# Fitting antibody loops to a polar, helical surface

A polar protein surface poses a chemical problem: its groups are already well served by water, so a binder must replace each displaced water with an equally good partner. The site here, on a transcriptional regulator from Accumulibacter sp., consisted of helices and short loops bearing glutamines, arginines, glycines and a few nonpolar side chains. All structures and binding effects below were model predictions, and experiments might show something different.

The target sequence was: MNWPSLIQDLIGSGLTQAQIAARVDTGQSHISELYRGGRKQPGWSLGERLISLHRERCGKTEQAAA

The starting binder, an antibody Fv, was: VH: QVQLQESGPGLVKPSETLSLTCTVSGGSVSTRGVQWGWIRQPPGKGLEWIGSILSGGGTNYNPSLKSRVTISVDTSKNQFSLKMNSMTAADTAVYYCARTPEPDPGDDDNKGGGALAYWGQGTLVTVSS VL: QSALTQPPSVSGAPGQRVAISCTGSSANIGGGQGVHWYQQLPRTAPKLLIYGNSKRPSGVPDRFSGSQSGTSASLVITGLQPEDEADYFCQSYDAEGDVFVFGTGTKVTVL

In silico complex, binder last:
Amino acid sequence: MNWPSLIQDLIGSGLTQAQIAARVDTGQSHISELYRGGRKQPGWSLGERLISLHRERCGKTEQAAA
Amino acid sequence: QVQLQESGPGLVKPSETLSLTCTVSGGSVSTRGVQWGWIRQPPGKGLEWIGSILSGGGTNYNPSLKSRVTISVDTSKNQFSLKMNSMTAADTAVYYCARTPEPDPGDDDNKGGGALAYWGQGTLVTVSS
Amino acid sequence: QSALTQPPSVSGAPGQRVAISCTGSSANIGGGQGVHWYQQLPRTAPKLLIYGNSKRPSGVPDRFSGSQSGTSASLVITGLQPEDEADYFCQSYDAEGDVFVFGTGTKVTVL
């Protein structure tokens, strides 16, 4: 999963990092780490919530899964 | 440098469908994290956002127009398109394509999202019998 | 609110300061995303002038500045010059519609 690219898509859709964090029930600093960190991984529950938000905002294809 | 150019007919008859294409050069329509948008401006009036599409196919449409608007991407031609059904004289306007900037991971507040940094030159579409 | 409210026109003499207001709601300007501003010279496409409330793209003179407070935003032009005569539009994300909305537009006249 390419978490930086998933976060980049969400920001591009019009959300701030703080808004992403609120939507997926986590801290903004955690979103910042995933966006900047390259190899950082969310827990599976947070990862699922991020993927679901990405599908809702950015389209039907899960490009972050590739 | 990314450049955008609208193309399509300048004259459309009432009730017919408008079809416009925006050709992207100096960049890819598949670029992640940017919105590809359509905006219009009736002569002498303000700007109206029509809608946008992300590379993954996610669309957002102006609620007042969404029943008759479709925005799509053609990656093989590096283009994105607008179709608008049931045109009336009130739809006479200059139509612009535009793109947002790529998000910057170094930007802590990300308050620049949705800004339209790149614009085409615009194409006048007149709806007349 | 379907559009952000701007005064229809403002004017100033060369060298003067003008300010353009952009009034919205908690669903848009007040919702924590940035306000963007566009300059549209006669018969041209809009040009991004200010983004993220106060940031200037490369090539935009520092006599243009932006700010946001509460549910309103402001564009200020200092040292007004004849080439600043144009239409100016604000823009914000609107969370109620999940869409971007433009302001009604302001014509700046240089006297």

The prefixes H: and L: mark the binder's heavy and light chains, and residues without a prefix belong to the target. Numbering runs sequentially along each chain. Each candidate was built on the best design so far, called the reference, and compared with it.

## The CDR-L1 loop

The first candidate had tyrosine in place of L:Gln33. The starting design could not be placed reliably on the target, so the glutamine had no assignable contacts. Relative to the reference, the candidate was predicted to be an equivalent binder. Its placement was just as uncertain, which left no structural basis for comparing the ring with the amide.

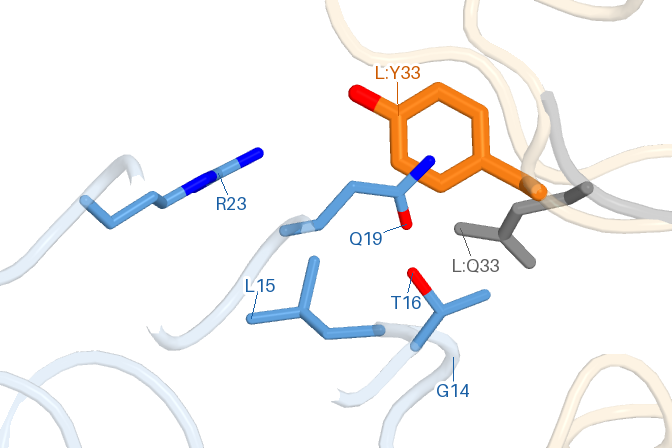
Tyrosine in place of L:Gln33, with target Gly14, Leu15, Thr16, Gln19 and Arg23; in the close-ups, the old side chain is gray, the new one orange and the target's residues blue. These views use one predicted model apiece and draw its polar contacts as dashes; some don't hold up in repeat predictions, and the text doesn't count them.

Next came glutamine in place of the neighboring L:Gly32, also without known contacts. This binder was expected to hold the target about as avidly as the reference. The new side chain lay against Gln19, but that contact apparently added little, and the starting design remained the reference.

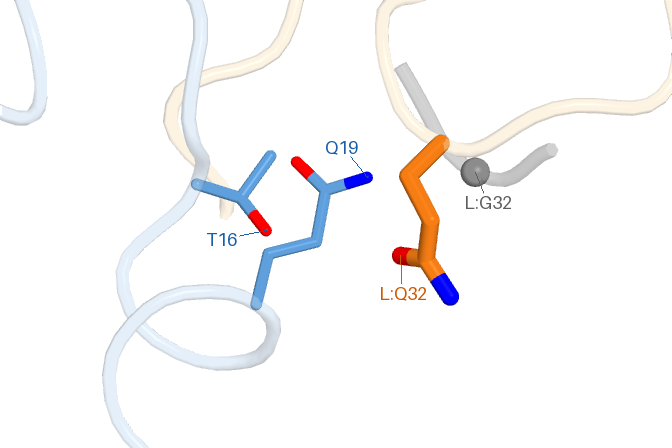
Glutamine in place of L:Gly32, with target Thr16 and Gln19.

## CDR-H3, CDR-H1 and CDR-L3

Leucine was then put in place of H:Pro103, a CDR-H3 residue whose partners were still undefined. The prediction amounted to a setback. No dependable binding geometry emerged, so contacts could not explain it. Proline restricts the backbone, however, and leucine may have preserved the nonpolar character while losing that restraint.

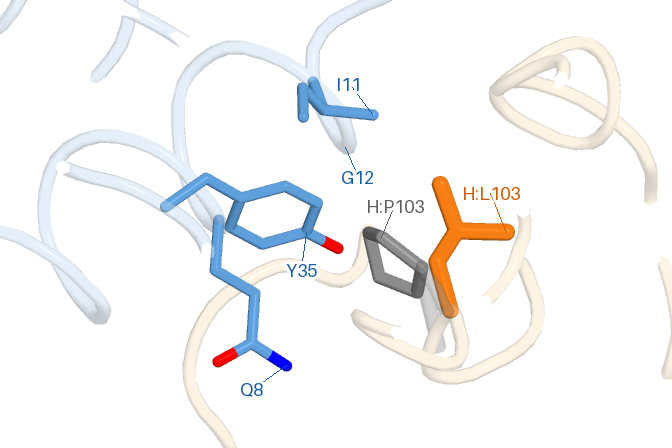
Leucine in place of H:Pro103, with target Gln8, Ile11, Gly12 and Tyr35.

Another candidate had tyrosine in place of the same H:Pro103. Following this mutation, the modelled complex was less stable, and the binder's position remained unresolved. That aliphatic and aromatic replacements both fared worse suggested a need for proline's shape or stiffness.

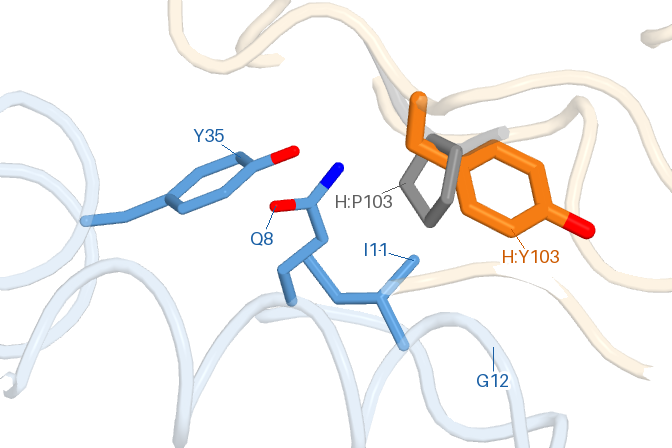
Tyrosine in place of H:Pro103, with target Gln8, Ile11, Gly12 and Tyr35.

In CDR-H1, histidine was tried in place of H:Gly33, which likewise had no established partner. The mutation seemed to hurt predicted binding. Again there was no trustworthy geometry to interpret, although a ring may have been hard to accommodate where there had been no side chain.

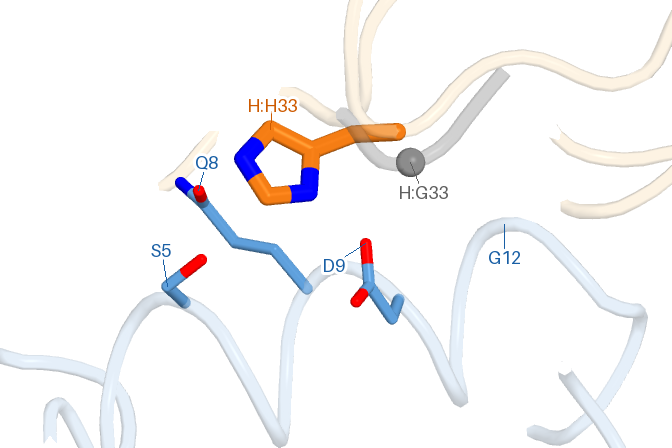
Histidine in place of H:Gly33, with target Ser5, Gln8, Asp9 and Gly12.

The next candidate combined glutamine in place of H:Pro101 and asparagine in place of H:Gly114, both in CDR-H3, with valine in place of L:Ala95 in CDR-L3. None of the old residues had assignable contacts. Relative to the reference, the combination made a better predicted binder, and it became the new reference.

The binder now had a defined position. H:Asn114 hydrogen-bonded to the backbone of Gly14, L:Val95 grazed Gln19 and Arg23, and H:Gln101 made no persistent contact. An amide is a natural partner for the exposed backbone of a glycine, but this candidate could not apportion credit among its mutations.

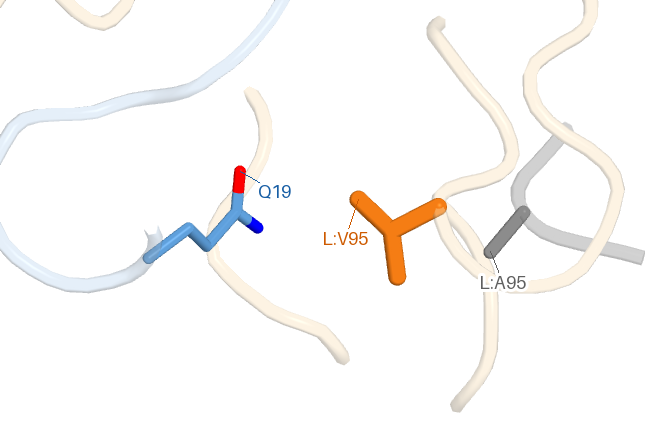
Valine in place of L:Ala95, with target Gln19.

On this new background, leucine was put in place of H:Ser30, a CDR-H1 residue with no lasting contact with the target. The binder was expected to bind about as avidly as the reference. Leucine made no lasting contact either, which probably explained the indifference. Elsewhere, H:Asp109 in CDR-H3 lost its backbone-to-backbone hydrogen bond with Gln17, at no evident cost.

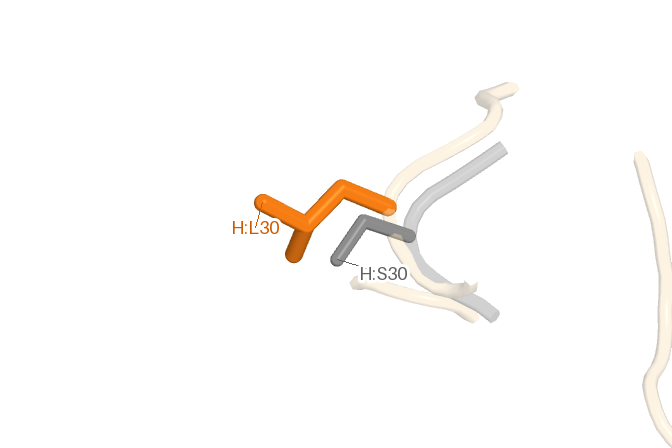
Leucine in place of H:Ser30, with no target residue close enough to be drawn.

## Near Thr16, Gln19 and Arg57

Histidine was tried in place of H:Lys111, which only brushed Thr16 from CDR-H3. In the prediction, this was a neutral change. The histidine made no steady contact, and H:Asp109 lost its hydrogen bonds to the backbone of Gln17 and Ala18. Neither those bonds nor the lysine's charge appeared essential.

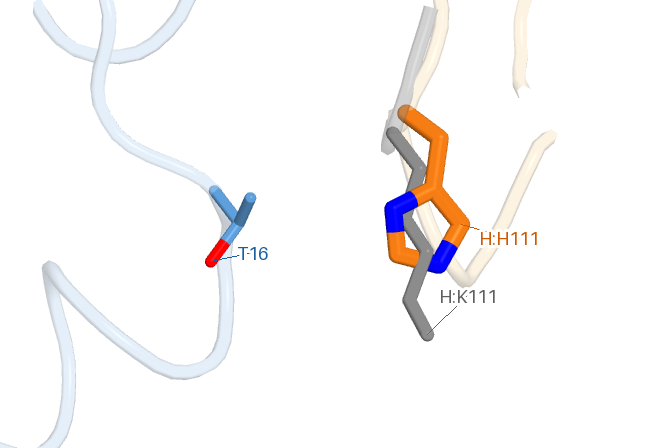
Histidine in place of H:Lys111, with target Thr16.

Asparagine followed in place of L:Gly31, whose backbone hydrogen-bonded to Gln19 from CDR-L1. After this mutation, the computed complex was about equally stable. Asparagine kept the bond, plausibly because it required only the main chain. L:Val95 settled against Gln19, while H:Asp109 again let go of Gln17.

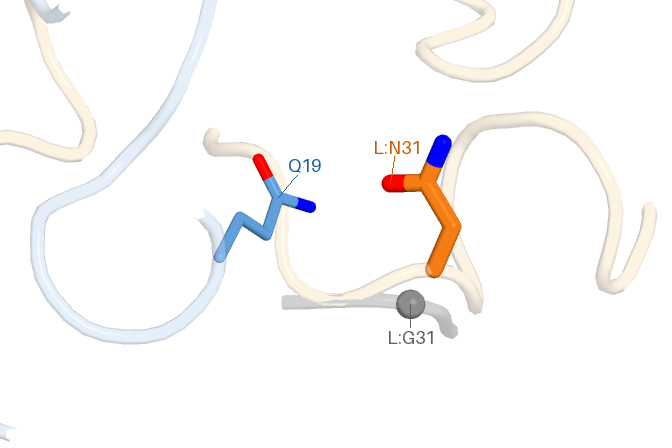
Asparagine in place of L:Gly31, with target Gln19.

In CDR-L3, serine was put in place of L:Asp98, which formed a salt bridge with Arg57. The mutation seemed not to matter for predicted binding. Serine scarcely reached Arg57, and the H:Asp109 bonds to Gln17 and Ala18 disappeared too. A salt bridge can contribute little when its charges are nearly as comfortable in water, which may have been the case here. None of these neutral candidates replaced the reference.

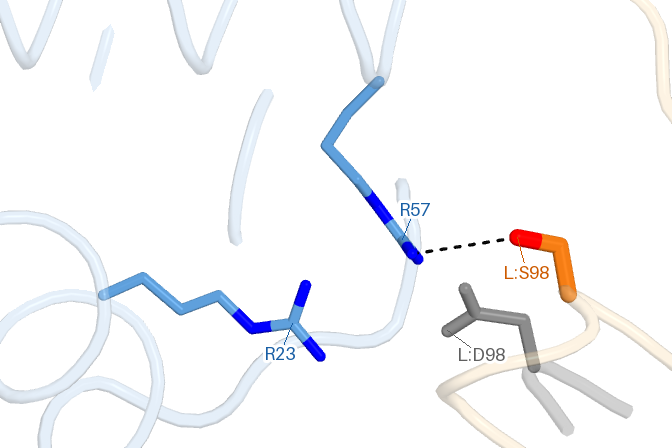
Serine in place of L:Asp98, with target Arg23 and Arg57.

## The Ile11 and Arg23 patches

Glutamate was next tried in place of H:Pro103, which in the current reference rested against Gln8 and Ile11. The candidate was predicted to be a far poorer binder. It could no longer be placed reliably on the target. As with leucine and tyrosine, losing the compact, rigid ring was a likely cause, and setting a charge beside the nonpolar Ile11 may have added a further penalty.

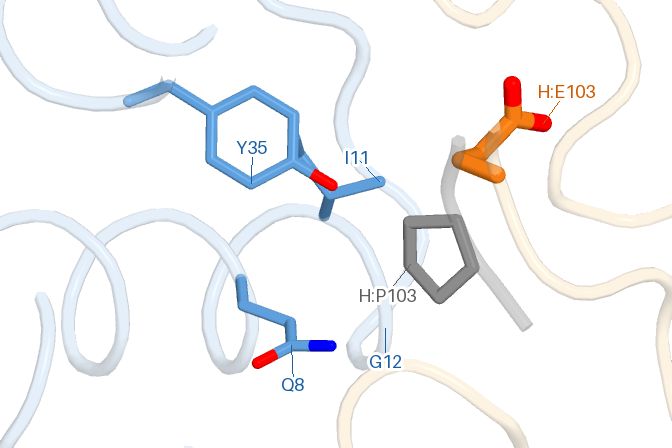
Glutamate in place of H:Pro103, with target Gln8, Ile11, Gly12 and Tyr35.

Another candidate restored alanine in place of L:Val95, which had lightly touched Gln19 and Arg23. This binder was expected to bind more avidly than the reference, and it took over that role. The backbone of L:Ala95 now hydrogen-bonded to Arg23, perhaps because the smaller side chain let the loop approach more closely.

This reversion also clarified the earlier triple mutation. Its benefit had evidently come from H:Gln101, H:Asn114 or both, and both were carried forward.

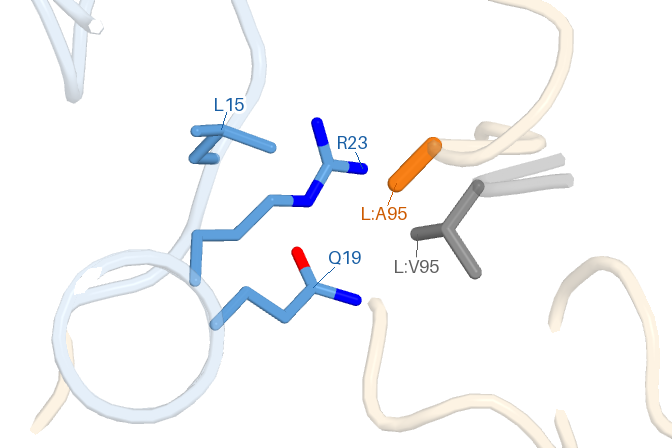
Alanine in place of L:Val95, with target Leu15, Gln19 and Arg23.

## CDR-H2 and the surrounding loops

The next candidate had arginine in place of H:Gln35, serine in place of H:Gly56 and phenylalanine in place of H:Leu116. The glutamine, in CDR-H1, had hydrogen-bonded to the backbone of Gly12 and Ser13. The glycine, in CDR-H2, had skimmed Cys58 and Gln63, while the leucine, in CDR-H3, had no steady contact. Together, the mutations were a predicted setback.

H:Arg35 packed against Ser13 and bonded to its backbone, but it lost Gly12 and brought a positive charge close to Arg57. H:Ser56 bonded to the backbone of Cys58, and H:Phe116 stayed out of contact. L:Tyr93 and the backbone of L:Ala95 also gained hydrogen bonds to Arg57. Charge repulsion may have outweighed these additions, though the arginine was never tested alone.

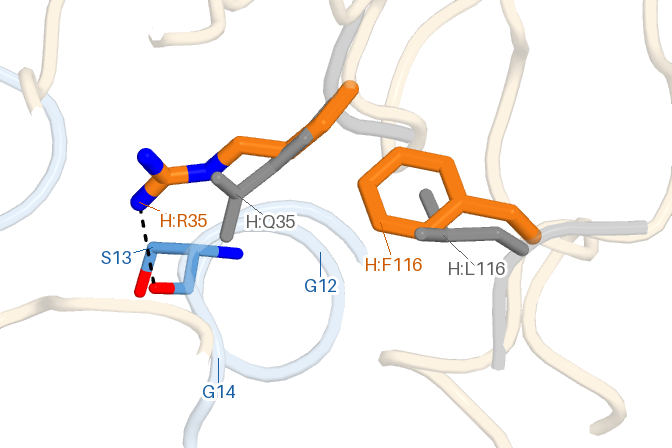
Arginine in place of H:Gln35 and phenylalanine in place of H:Leu116, with target Gly12, Ser13 and Gly14.

Another combination put threonine in place of H:Gly33, serine in place of H:Pro103 and tyrosine in place of H:Pro105. The glycine had lain loosely by Gln8, Asp9 and Gly12. H:Pro103 had packed against Gln8 and Ile11, and H:Pro105 against Tyr35. Following these mutations, the modelled complex was less stable.

The binder shifted on the target. H:Thr33 just touched Gly12, and H:Ser103 packed against Ile11 and bonded to its backbone. H:Tyr105 bonded to the backbone of Gln8 and Gly12 while resting on Gln8, Ile11 and Tyr35. Further contacts formed with Ser5, Ser13 and Cys58, but H:Gln35 lost its bond to Gly12 and H:Asp109 its bonds to Gln17. Removing both prolines may have loosened CDR-H3, although no single mutation could be blamed.

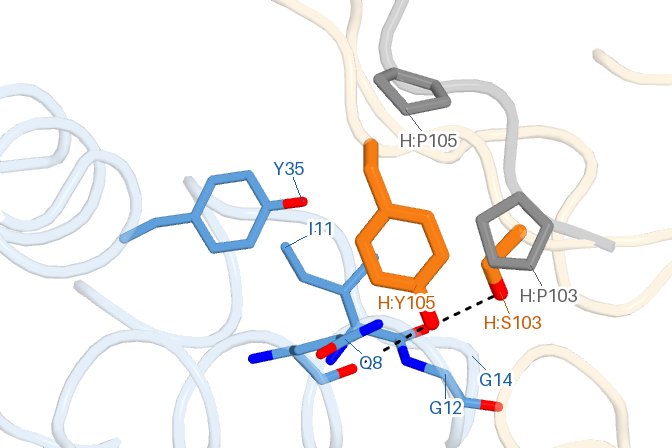
Tyrosine in place of H:Pro105 and serine in place of H:Pro103, with the old binder laid onto the new pose and target Gln8, Ile11, Gly12, Gly14 and Tyr35.

Lysine in place of H:Gly56 was then combined with arginine in place of H:Gly106 and valine in place of L:Ala95. H:Gly56 had skimmed Cys58 and Gln63, H:Gly106 in CDR-H3 had brushed Arg36, and the alanine's backbone had bonded to Arg23. The set seemed to hurt predicted binding.

H:Lys56 made only glancing contact with Asp9, Cys58 and Glu62, and H:Arg106 found no steady partner. L:Val95 packed against Gln19 but lacked the bond to Arg23. H:Asp108 gained a salt bridge with Arg36, while H:Asp109 released Gln17 and Ala18. Valine had already fared worse than alanine in a direct comparison, so it probably contributed; the effect of the added charges remained unresolved.

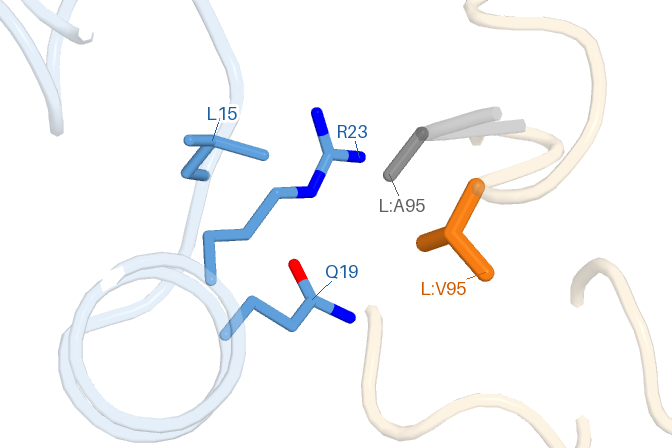
Valine in place of L:Ala95, with target Leu15, Gln19 and Arg23.

In CDR-H2, arginine was tried in place of H:Gly58, which had no persistent contact with the target. Relative to the reference, this mutation made a better predicted binder, and it was kept. H:Arg58 hydrogen-bonded to the backbone of Glu56 and Arg57 and packed against Arg57.

These target residues lay near the end of a helix, where backbone carbonyls often lack partners. The long side chain probably reached them with its guanidinium group. Unlike H:Arg35, it was not seen to bring like charges close together, which suggested that the placement of a charge mattered as much as its sign.

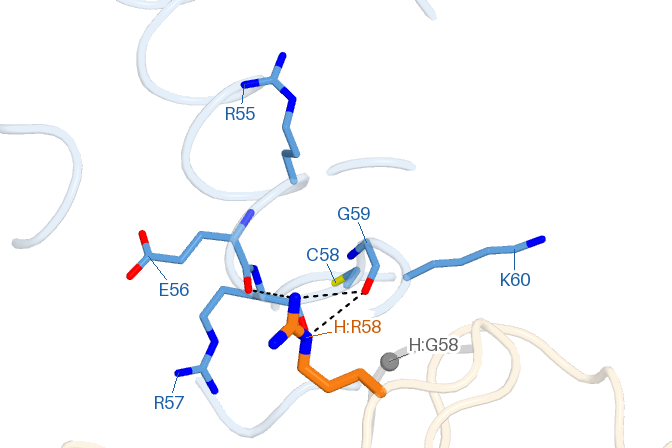
Arginine in place of H:Gly58, with target Arg55, Glu56, Arg57, Cys58, Gly59 and Lys60.

## The whole interface

That candidate was the best overall, and its sequence was: VH: QVQLQESGPGLVKPSETLSLTCTVSGGSVSTRGVQWGWIRQPPGKGLEWIGSILSGGRTNYNPSLKSRVTISVDTSKNQFSLKMNSMTAADTAVYYCARTQEPDPGDDDNKGGNALAYWGQGTLVTVSS VL: QSALTQPPSVSGAPGQRVAISCTGSSANIGGGQGVHWYQQLPRTAPKLLIYGNSKRPSGVPDRFSGSQSGTSASLVITGLQPEDEADYFCQSYDAEGDVFVFGTGTKVTVL

It differed from the start by H:Arg58, H:Gln101 and H:Asn114. It was predicted to bind far better than the starting design, although confidence in its interface was only moderate.

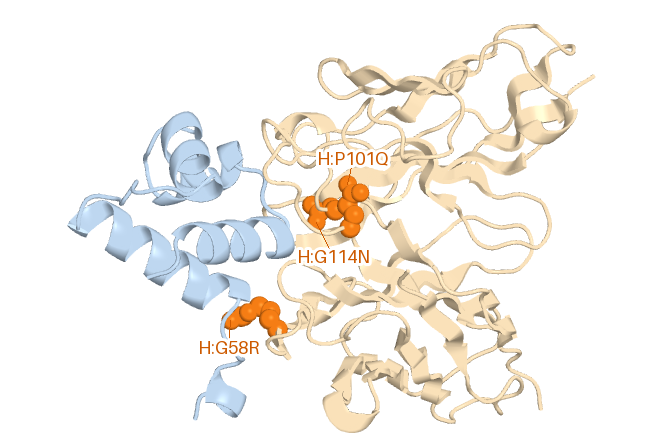
The final complex, with the target pale blue, the binder pale orange and the side chains that differ from the start as orange spheres.

The predictions favored a binder that offered hydrogen-bonding side chains to the target's backbone. H:Gln35, L:Tyr93, L:Gln33 and H:Asn114 served the stretch from Gly12 to Gly14, and H:Arg58 served Glu56 and Arg57. Compact nonpolar groups supplied packing: H:Pro103 on Gln8 and Ile11, H:Pro105 on Tyr35, and H:Leu54 on Ser13. Around them, H:Asn110 engaged Ile11 and Gln17, and salt bridges joined H:Arg32 to Asp9, L:Glu96 to Arg23 and L:Asp98 to Arg57. Many of these contacts were never tested individually, and the L:Asp98 bridge and the H:Asp109 bonds appeared dispensable.

The best-supported preferences were proline at H:103, a long hydrogen-bond donor such as arginine at H:58, small alanine at L:95, and the pair of H:Gln101 and H:Asn114. The predictions argued against replacing H:Pro103, especially with glutamate, and against added bulk at H:33 or L:95. More tentatively, they disfavored a positive charge at H:35, close to the target's Arg57.